# Substitution trials on a minibinder against a gastropod LTD domain-containing protein

The target is an LTD domain-containing protein from Gastropoda, possibly a single domain of it.

Target sequence: MMRGEVSAKTTYQRTANGPVSISEANPEGKFILLENNATGGVRKDMNLDGWKLRRVCDNNTKRPYEYIFRNYILKPNKSVKIFARSLASQAGPNDLVYRDADTWGTGAEVATTLLNEKGEEKASHIQKTNYSQ

Starting binder sequence: DLLEILRDFIRKDAPKEKIRAISGTGIRKIIFERPIPSERFPNLYIRTIITINADTGTIEINQTLLYERQ

Backbone model:
């Protein structure tokens, strides 16, 4: 007979203002995945030059992880993974590497956000985990 | 310690494939169980309940460690 002893509740909330979304923020801190969900038209190329990924674990403002895109265009209906430095060998030719740390971090409360060059939030991926008995 | 086992499972890989594949509208639930290998708990399972609100982009995952009692 089965018996539950401990439980966890994880909530994921994703937002996007525009065609680029954070479709996955790996909970082990291995990579962040962006997708360009644009359809047709010239303005569907997304020039991310000067855009920033920011990731804060456990709402800790002392050490946010930050990555700045340089000269990068995310084509319509394409995606890109930004691997943590320890996983650079897993990055394919169309992927990027975050070279400032071996991890994107982990935690029970993790917020990953995409900011444009003006600092405006264009996408978010918020993870919260609570444990109970 | 059961809490430690649950934390480790959730951190490593629990149900991210299901999370990525979610699209459409409305609210949906997915329920499944997976065995967890353990030297101390030979019949250890995780039951996962995923509640997806595609309209708000919110996903709630409830995971419970279960074991068989003799």
């Amino acid at each position: 007979m089965m018996r539950g002893e401990v439980s966890a509740k994880t909530t994921y909330q994703r937002t996007a203002n525009g065609p680029v979304s954070i479709s996955e923020a790996n909970p082990e801190g291995k990579f962040i995945l962006l997708e360009n969900n644009a359809t047709g038209g010239v303005r569907k190329d997304m020039n991310l030059d000067g855009w920033k990924l920011r990731r804060v674990c456990d709402n800790n403002t002392k050490r946010p992880y930050e990555y700045i895109f340089r000269n990068y265009i995310l084509k319509p209906n394409k995606s890109v993974k930004i691997f943590a430095r320890s996983l650079a060998s897993q990055a394919g030719p169309n992927d990027l590497v975050y070279r400032d740390a071996d991890t994107w971090g982990t935690g029970a409360e993790v917020a990953t956000t995409l900011l444009n060059e003006k600092g405006e939030e264009k996408a978010s991926h918020i993870q919260k985990t609570n444990y109970s008995q | 310690d059961l809490l430690e086992i649950l934390r480790d499972f959730i951190r490593k890989d629990a149900p991210k494939e299901k999370i990525r594949a979610i699209s459409g509208t409305g609210i949906r639930k997915i329920i499944f169980e997976r065995p967890i290998p353990s030297e101390r708990f030979p019949n250890l399972y995780i039951r996962t309940i995923i509640t997806i609100n595609a309209d708000t982009g919110t996903i709630e995952i409830n995971q419970t460690l279960l074991y068989e009692r003799q």

All structures and outcomes here are computed predictions, not experimental measurements.

Trial 1. Against the target, the L6N+I10M+T58W+L66E variant is predicted to perform far worse than the starting design, which remains the reference. In the reference, binder Leu6 lies against target Val6, Ser7, Ala8 and Tyr131, and binder Ile10 also meets that tyrosine. The variant cannot be placed reliably. A polar asparagine may suit this largely nonpolar patch poorly, but any of the four substitutions could contribute.

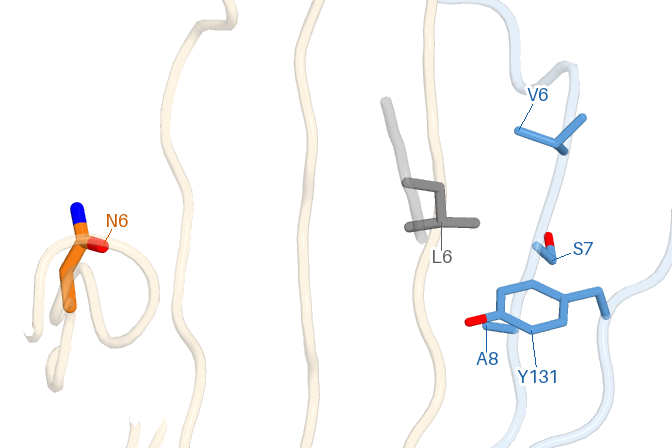
L6N is overlaid on the earlier pose beside target Val6, Ser7, Ala8 and Tyr131, with the old side chain gray, the new one orange and target residues blue. The close-ups each come from a single predicted structure, whose polar contacts are dashed; some don't hold up in repeat predictions, and the text doesn't count them.

Trial 2. Adding A14Y+N62H+Q63G+L66F should make predicted binding tighter, and this variant becomes the reference. In a binder loop, Tyr14 reaches target Tyr12, Glu24 and Pro27, where alanine has no lasting contact. On the binder's third strand, Phe66 settles against target Glu5, while His62 and Gly63 preserve contacts with target Lys9 and Ala8. The added aromatic surface may help, though no substitution is isolated.

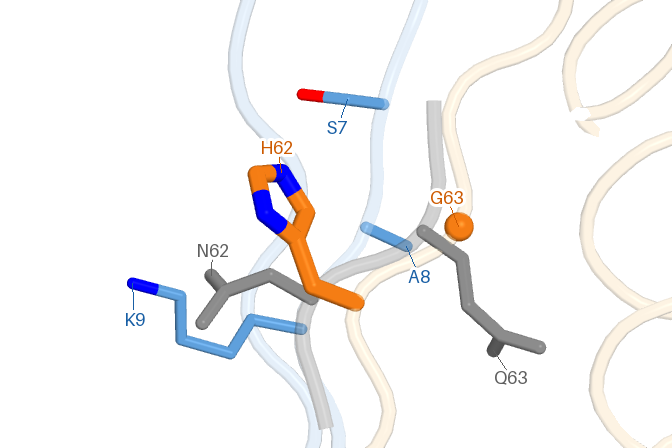
Q63G and N62H are shown with target Ser7, Ala8 and Lys9.

Trial 3. Carrying R69E, the binder is expected to bind much like the reference. Both residues, at the end of the third strand, form a backbone hydrogen bond with target Met2. That bond needs no particular side chain, which may explain why charge reversal is tolerated.

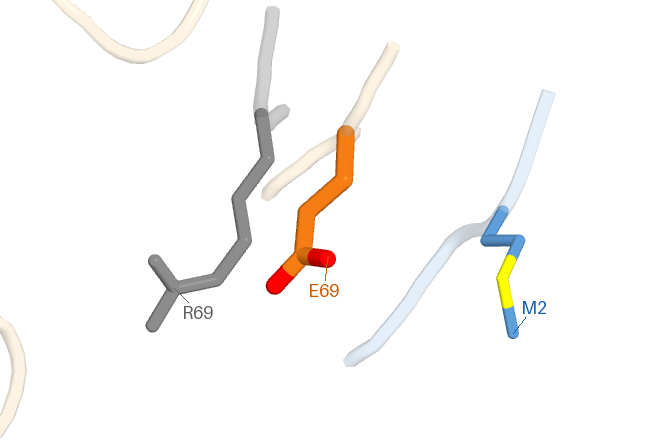
R69E is shown with target Met2.

Trial 4. If Y14F+I59F+G63V+F66H is tested, it is predicted to come out behind the reference. Binder Phe14 loses the tyrosine's contacts, while Phe59 adds one with target Arg14. The backbone bonds at binder positions 59 and 63 survive, and His66 still touches target Glu5, so preserving these strand contacts appears insufficient.

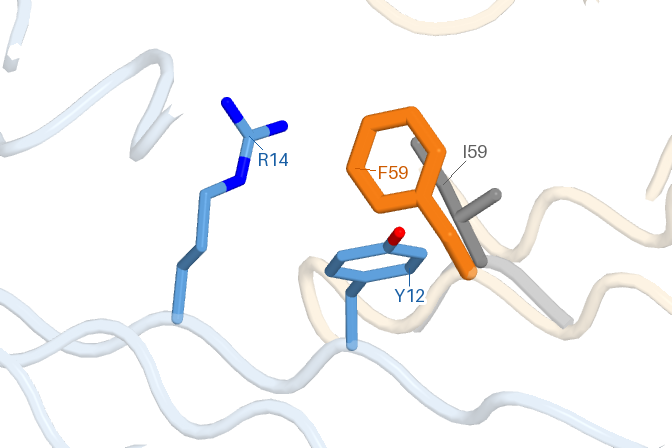
I59F is shown with target Tyr12 and Arg14.

Trial 5. The G63A variant is predicted to perform on par with the reference. Alanine keeps glycine's backbone hydrogen bond to target Ala8, suggesting that this strand position has room for a methyl group but gains little from it.

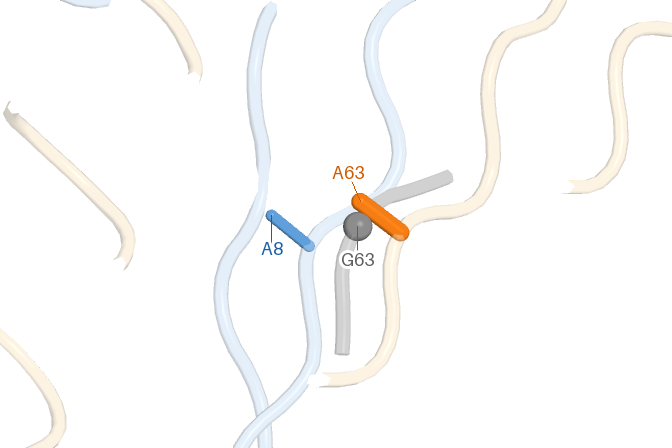
G63A is shown with target Ala8.

Trial 6. Adding L6V+Y14Q+I59V+Y67D should make modelled binding far weaker. All four substitutions shrink side chains that touch the target, and no dependable pose emerges. Binder Tyr67 rests on target Gly4 and Glu5 in the reference, so aspartate there might both sacrifice packing and repel the glutamate.

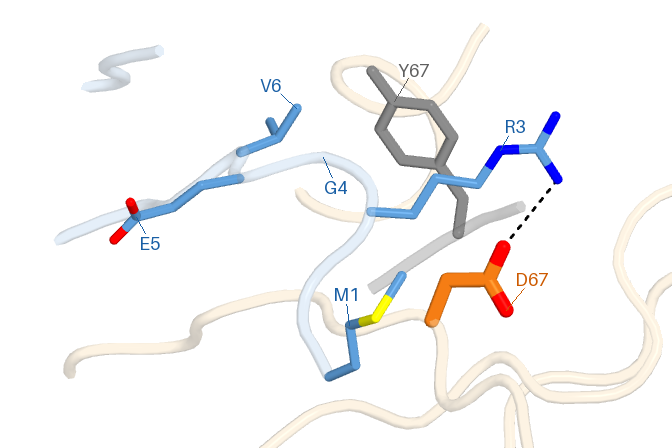
Y67D is shown with target Arg3, Gly4 and Glu5.

Trial 7. With Y14L+E39S+H62I+G63A, predicted binding is probably no different from the reference. Binder Leu14 gives up the tyrosine's contacts, and loop position 39 stays off the target. Binder Ile62 and Ala63 maintain contacts with target Lys9 and Ala8. New packing of the binder's first helix on target Val6 and Tyr131 may compensate, and binder Tyr14 appears dispensable in this combination.

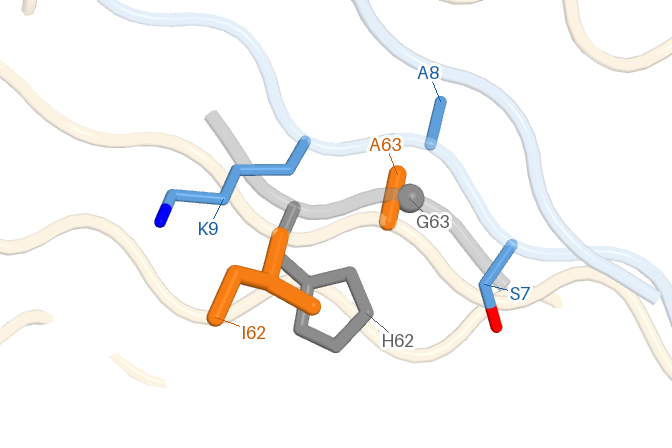
G63A and H62I are shown with target Ser7, Ala8 and Lys9.

Trial 8. Y14F+E60K+Y67K is expected to finish behind the reference. Binder Phe14 again has no lasting contact. Binder Lys60 loses the glutamate's packing on target Lys9, plausibly through charge repulsion. Binder Lys67 only grazes target Arg3, giving up the tyrosine's packing and backbone bond, and neighboring contacts vanish too, suggesting that the strand's end loosens.

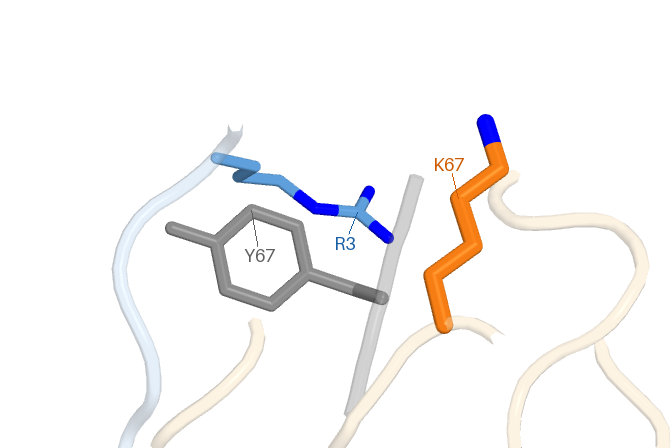
Y67K is shown near target Arg3, with the old binder overlaid on the new pose.

Trial 9. Against the target, L3M+Y14R+T58S+E60L is predicted to match the reference. Binder Arg14 loses the loop's contacts, and Ser58 lacks the threonine's hydrogen bond to target Gln13. In the binder's first helix, Met3 packs more fully on target Val6 and Tyr131, perhaps offsetting those losses. Binder Leu60 still lies against target Lys9 and Thr11, so that packing seems not to require a charge.

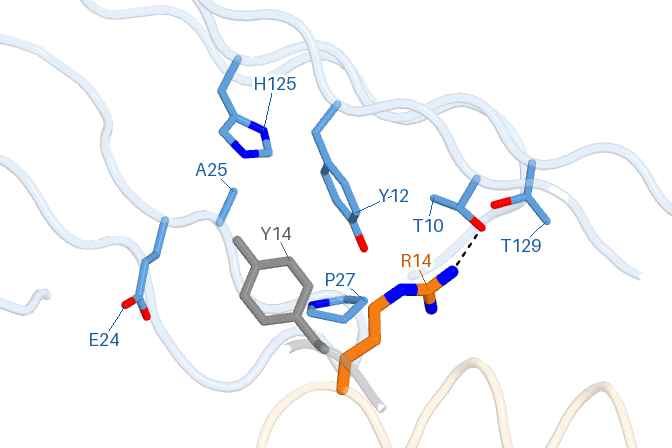
Y14R is shown with target residues including Tyr12, Glu24 and Pro27.

Trial 10. Adding I22Y+T58I+E60Q+E68V is expected to weaken binding greatly. Binder Val68 cannot form the glutamate's salt bridge with target Arg3, and backbone bonds to target Met2 and Gly4 disappear alongside it. Binder Ile58 trades its hydrogen bond to target Gln13 for packing, Gln60 lets go of target Thr11, and Tyr22 finds no steady partner. The combined loss of polar bonds is a plausible cause.

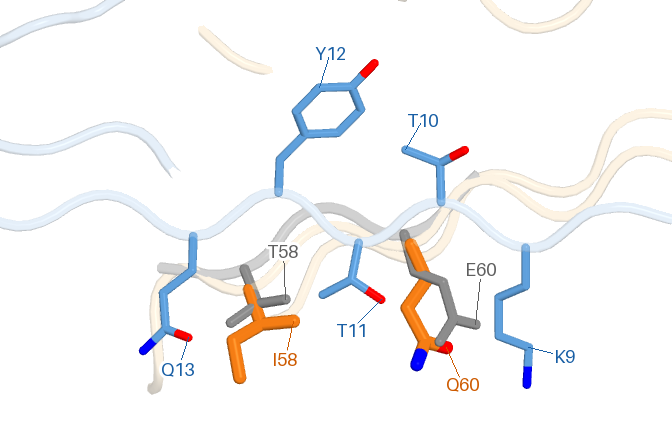
E60Q and T58I are shown with target Lys9 through Gln13.

Trial 11. Carrying R11Y+T64A+E68L, the design is predicted to be a weaker binder than the reference. Binder helix position 11 shifts from target Thr106 to Pro27, while binder Ala64 retains contact with target Glu5 and Ser7. Binder Leu68 still touches target Met1 and Arg3 but loses the salt bridge, hinting that packing alone does not replace the charge pair.

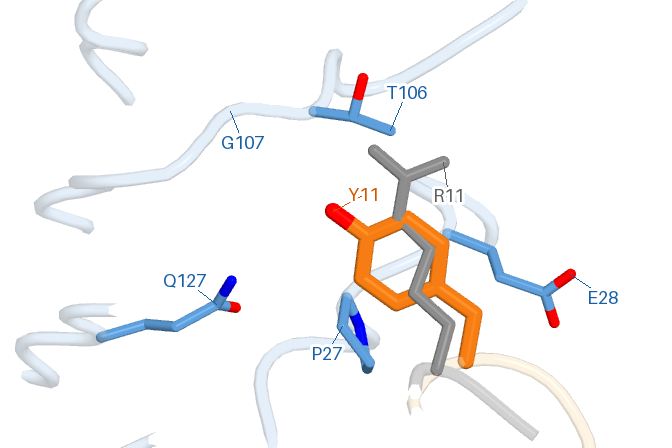
R11Y is shown with target Pro27, Glu28 and Thr106.

Trial 12. If tested, T58V+F66L+E68V is expected to trail the reference. Binder Val58 touches target Gln13 without the hydrogen bond, and Leu66 adds packing on target Met2. Binder Val68 merely brushes that methionine, and the bridge to target Arg3 is gone again. Nonpolar contacts seem a poor exchange for these polar ones.

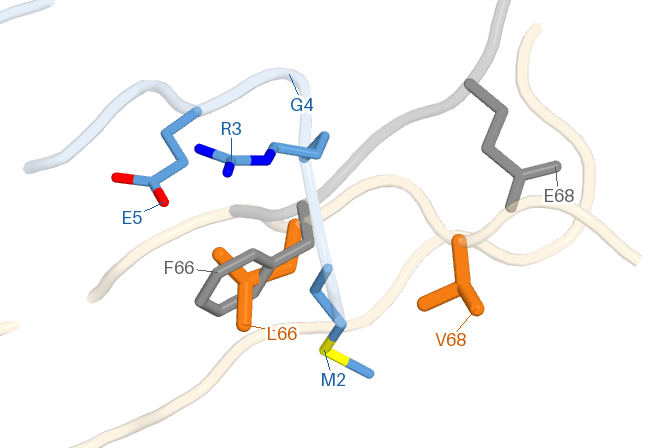
E68V and F66L are shown with target Met2 through Glu5, with the old binder overlaid on the new pose.

Trial 13. The Y14A+H62D+E68D+R69S variant is computed to perform worse than the reference. Binder Asp62 still meets target Lys9, Asp68 keeps the salt bridge, and Ser69 adds a hydrogen bond to the backbone of target Met2. Binder Ala14 loses the loop's contacts, but trials 7 and 9 tolerate that loss, so the contacts leave this decline unexplained.

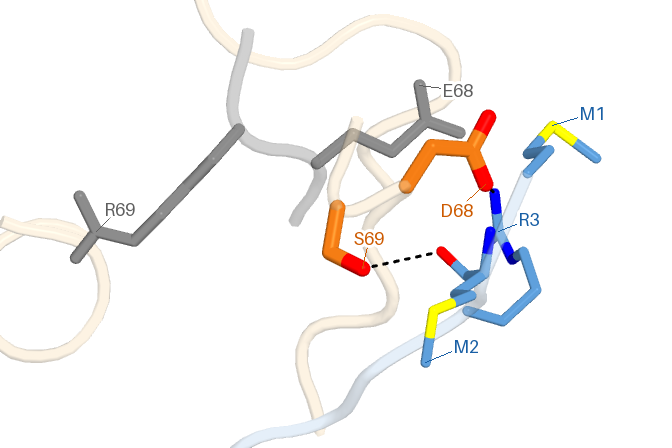
E68D and R69S are shown with target Met1, Met2 and Arg3.

Trial 14. Adding T58R should tighten predicted binding, and the variant becomes the reference. Near the start of the binder's third strand, a hydrogen bond to target Gln13 gives way to packing on target Thr11. This lone substitution earns the credit, perhaps because arginine's long side chain can lie across the neighboring target strand.

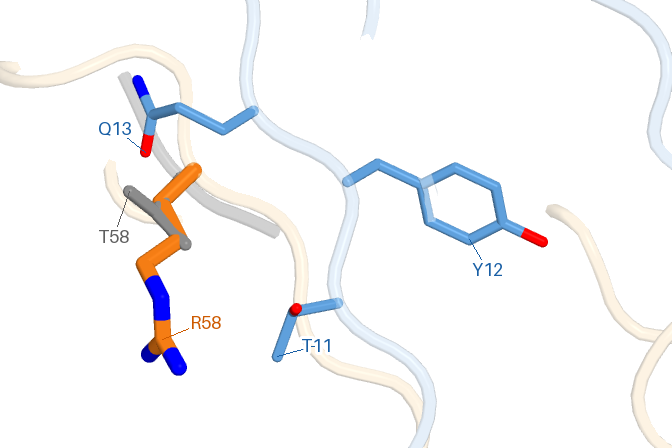
T58R is shown with target Thr11, Tyr12 and Gln13.

Trial 15. Carrying I10V+T64I+F66R, the design is predicted to be a stronger binder and takes over as the reference. Binder Arg66 replaces aromatic packing on target Glu5 with a salt bridge. Binder Ile64 keeps the contacts with target Glu5 and Ser7, while Val10 shifts from target Ala8 to Thr129 and Tyr131. Charge pairing and helix packing may both contribute.

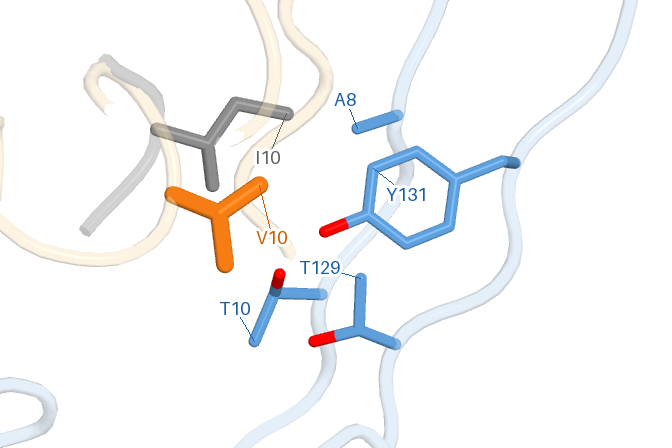
I10V is shown with target Ala8, Thr10, Thr129 and Tyr131.

Trial 16. K29R+S38H+T48S is predicted to come out behind the reference. These positions, in the binder's first two strands and a loop, have no lasting target contact before or after. Yet binder Val10 loses target Thr129 and Tyr131, and His62 loses a hydrogen bond to target Ser7, suggesting an indirect effect through the binder's fold.

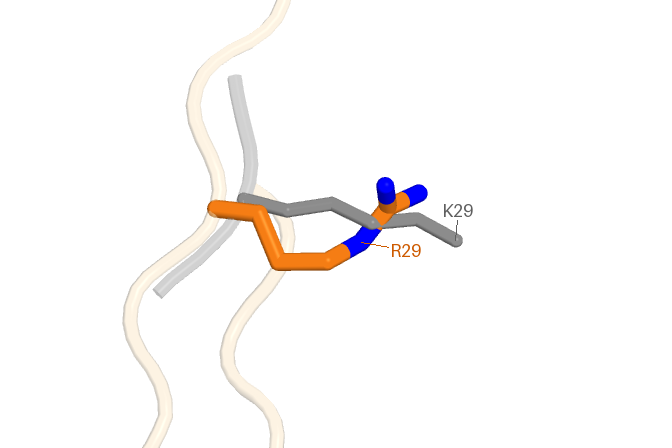
K29R is shown, with no target residue near enough to draw.

Trial 17. The D13E variant is expected to perform on par with the reference. In this binder loop, aspartate has no steady partner and the longer glutamate only skims target Tyr12, apparently too lightly to matter.

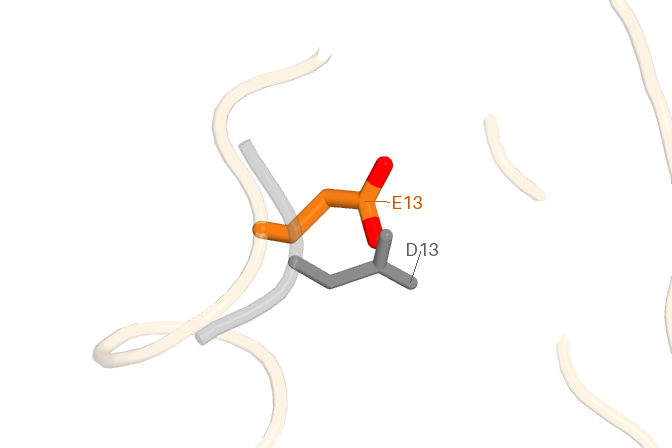
D13E is shown, with no target residue within drawing range.

Trial 18. Adding R34I+I46L+R69E should make computed binding weaker. Binder strand positions 34 and 46 stay off the target, and Glu69 retains the backbone bond to target Met2. Binder Leu6 and Val10, however, both lose target Tyr131. Since R69E alone is neutral in an earlier reference, the other two substitutions may be shifting the helix indirectly.

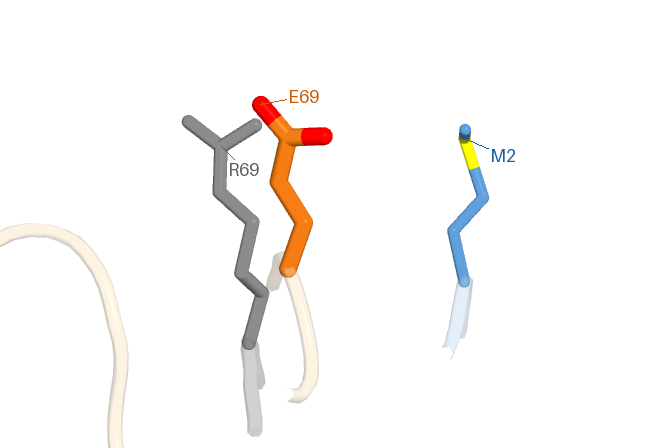
R69E is shown beside target Met2.

The best design comes from trial 15 and carries I10V+A14Y+T58R+N62H+Q63G+T64I+L66R. It is predicted to bind far better than the start, with a confidently modelled interface.

Final binder sequence: DLLEILRDFVRKDYPKEKIRAISGTGIRKIIFERPIPSERFPNLYIRTIITINADTGRIEIHGILRYERQ

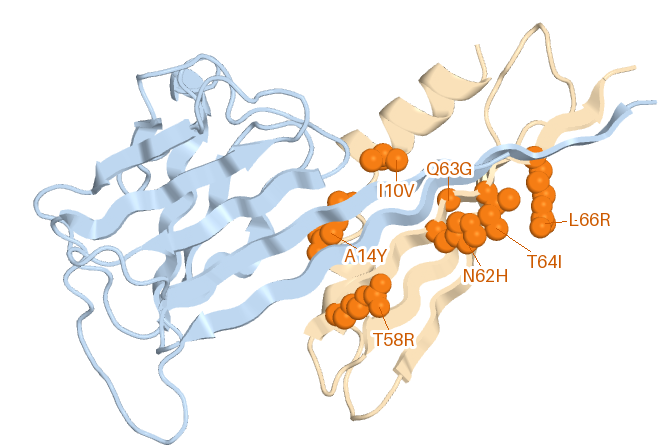
The final complex shows the target in pale blue and the binder in pale orange, with side chains changed from the start as orange spheres.

The predictions favor a binder whose third strand pairs, backbone to backbone, with target Met2 through Tyr12. Along that strand, the clearest side-chain gain is binder Arg58 against target Thr11. Complementary charges also appear favored, with binder Arg66 facing target Glu5 and binder Glu68 facing target Arg3, although this evidence comes from combined substitutions. Binder position 63 accepts glycine or alanine, and position 69 can accept either charge.

Beside the strand, the predictions favor nonpolar residues at binder positions 6 and 10, covering target Val6, Ala8, Thr129 and Tyr131. Binder Tyr14 adds packing on target Tyr12 but is sometimes replaceable. The predictions disfavor combinations that make binder Leu6 polar or smaller, put a charge in place of Tyr67, or remove the acid at position 68. Substitutions in the binder's first two strands also call for caution, even where they never touch the target.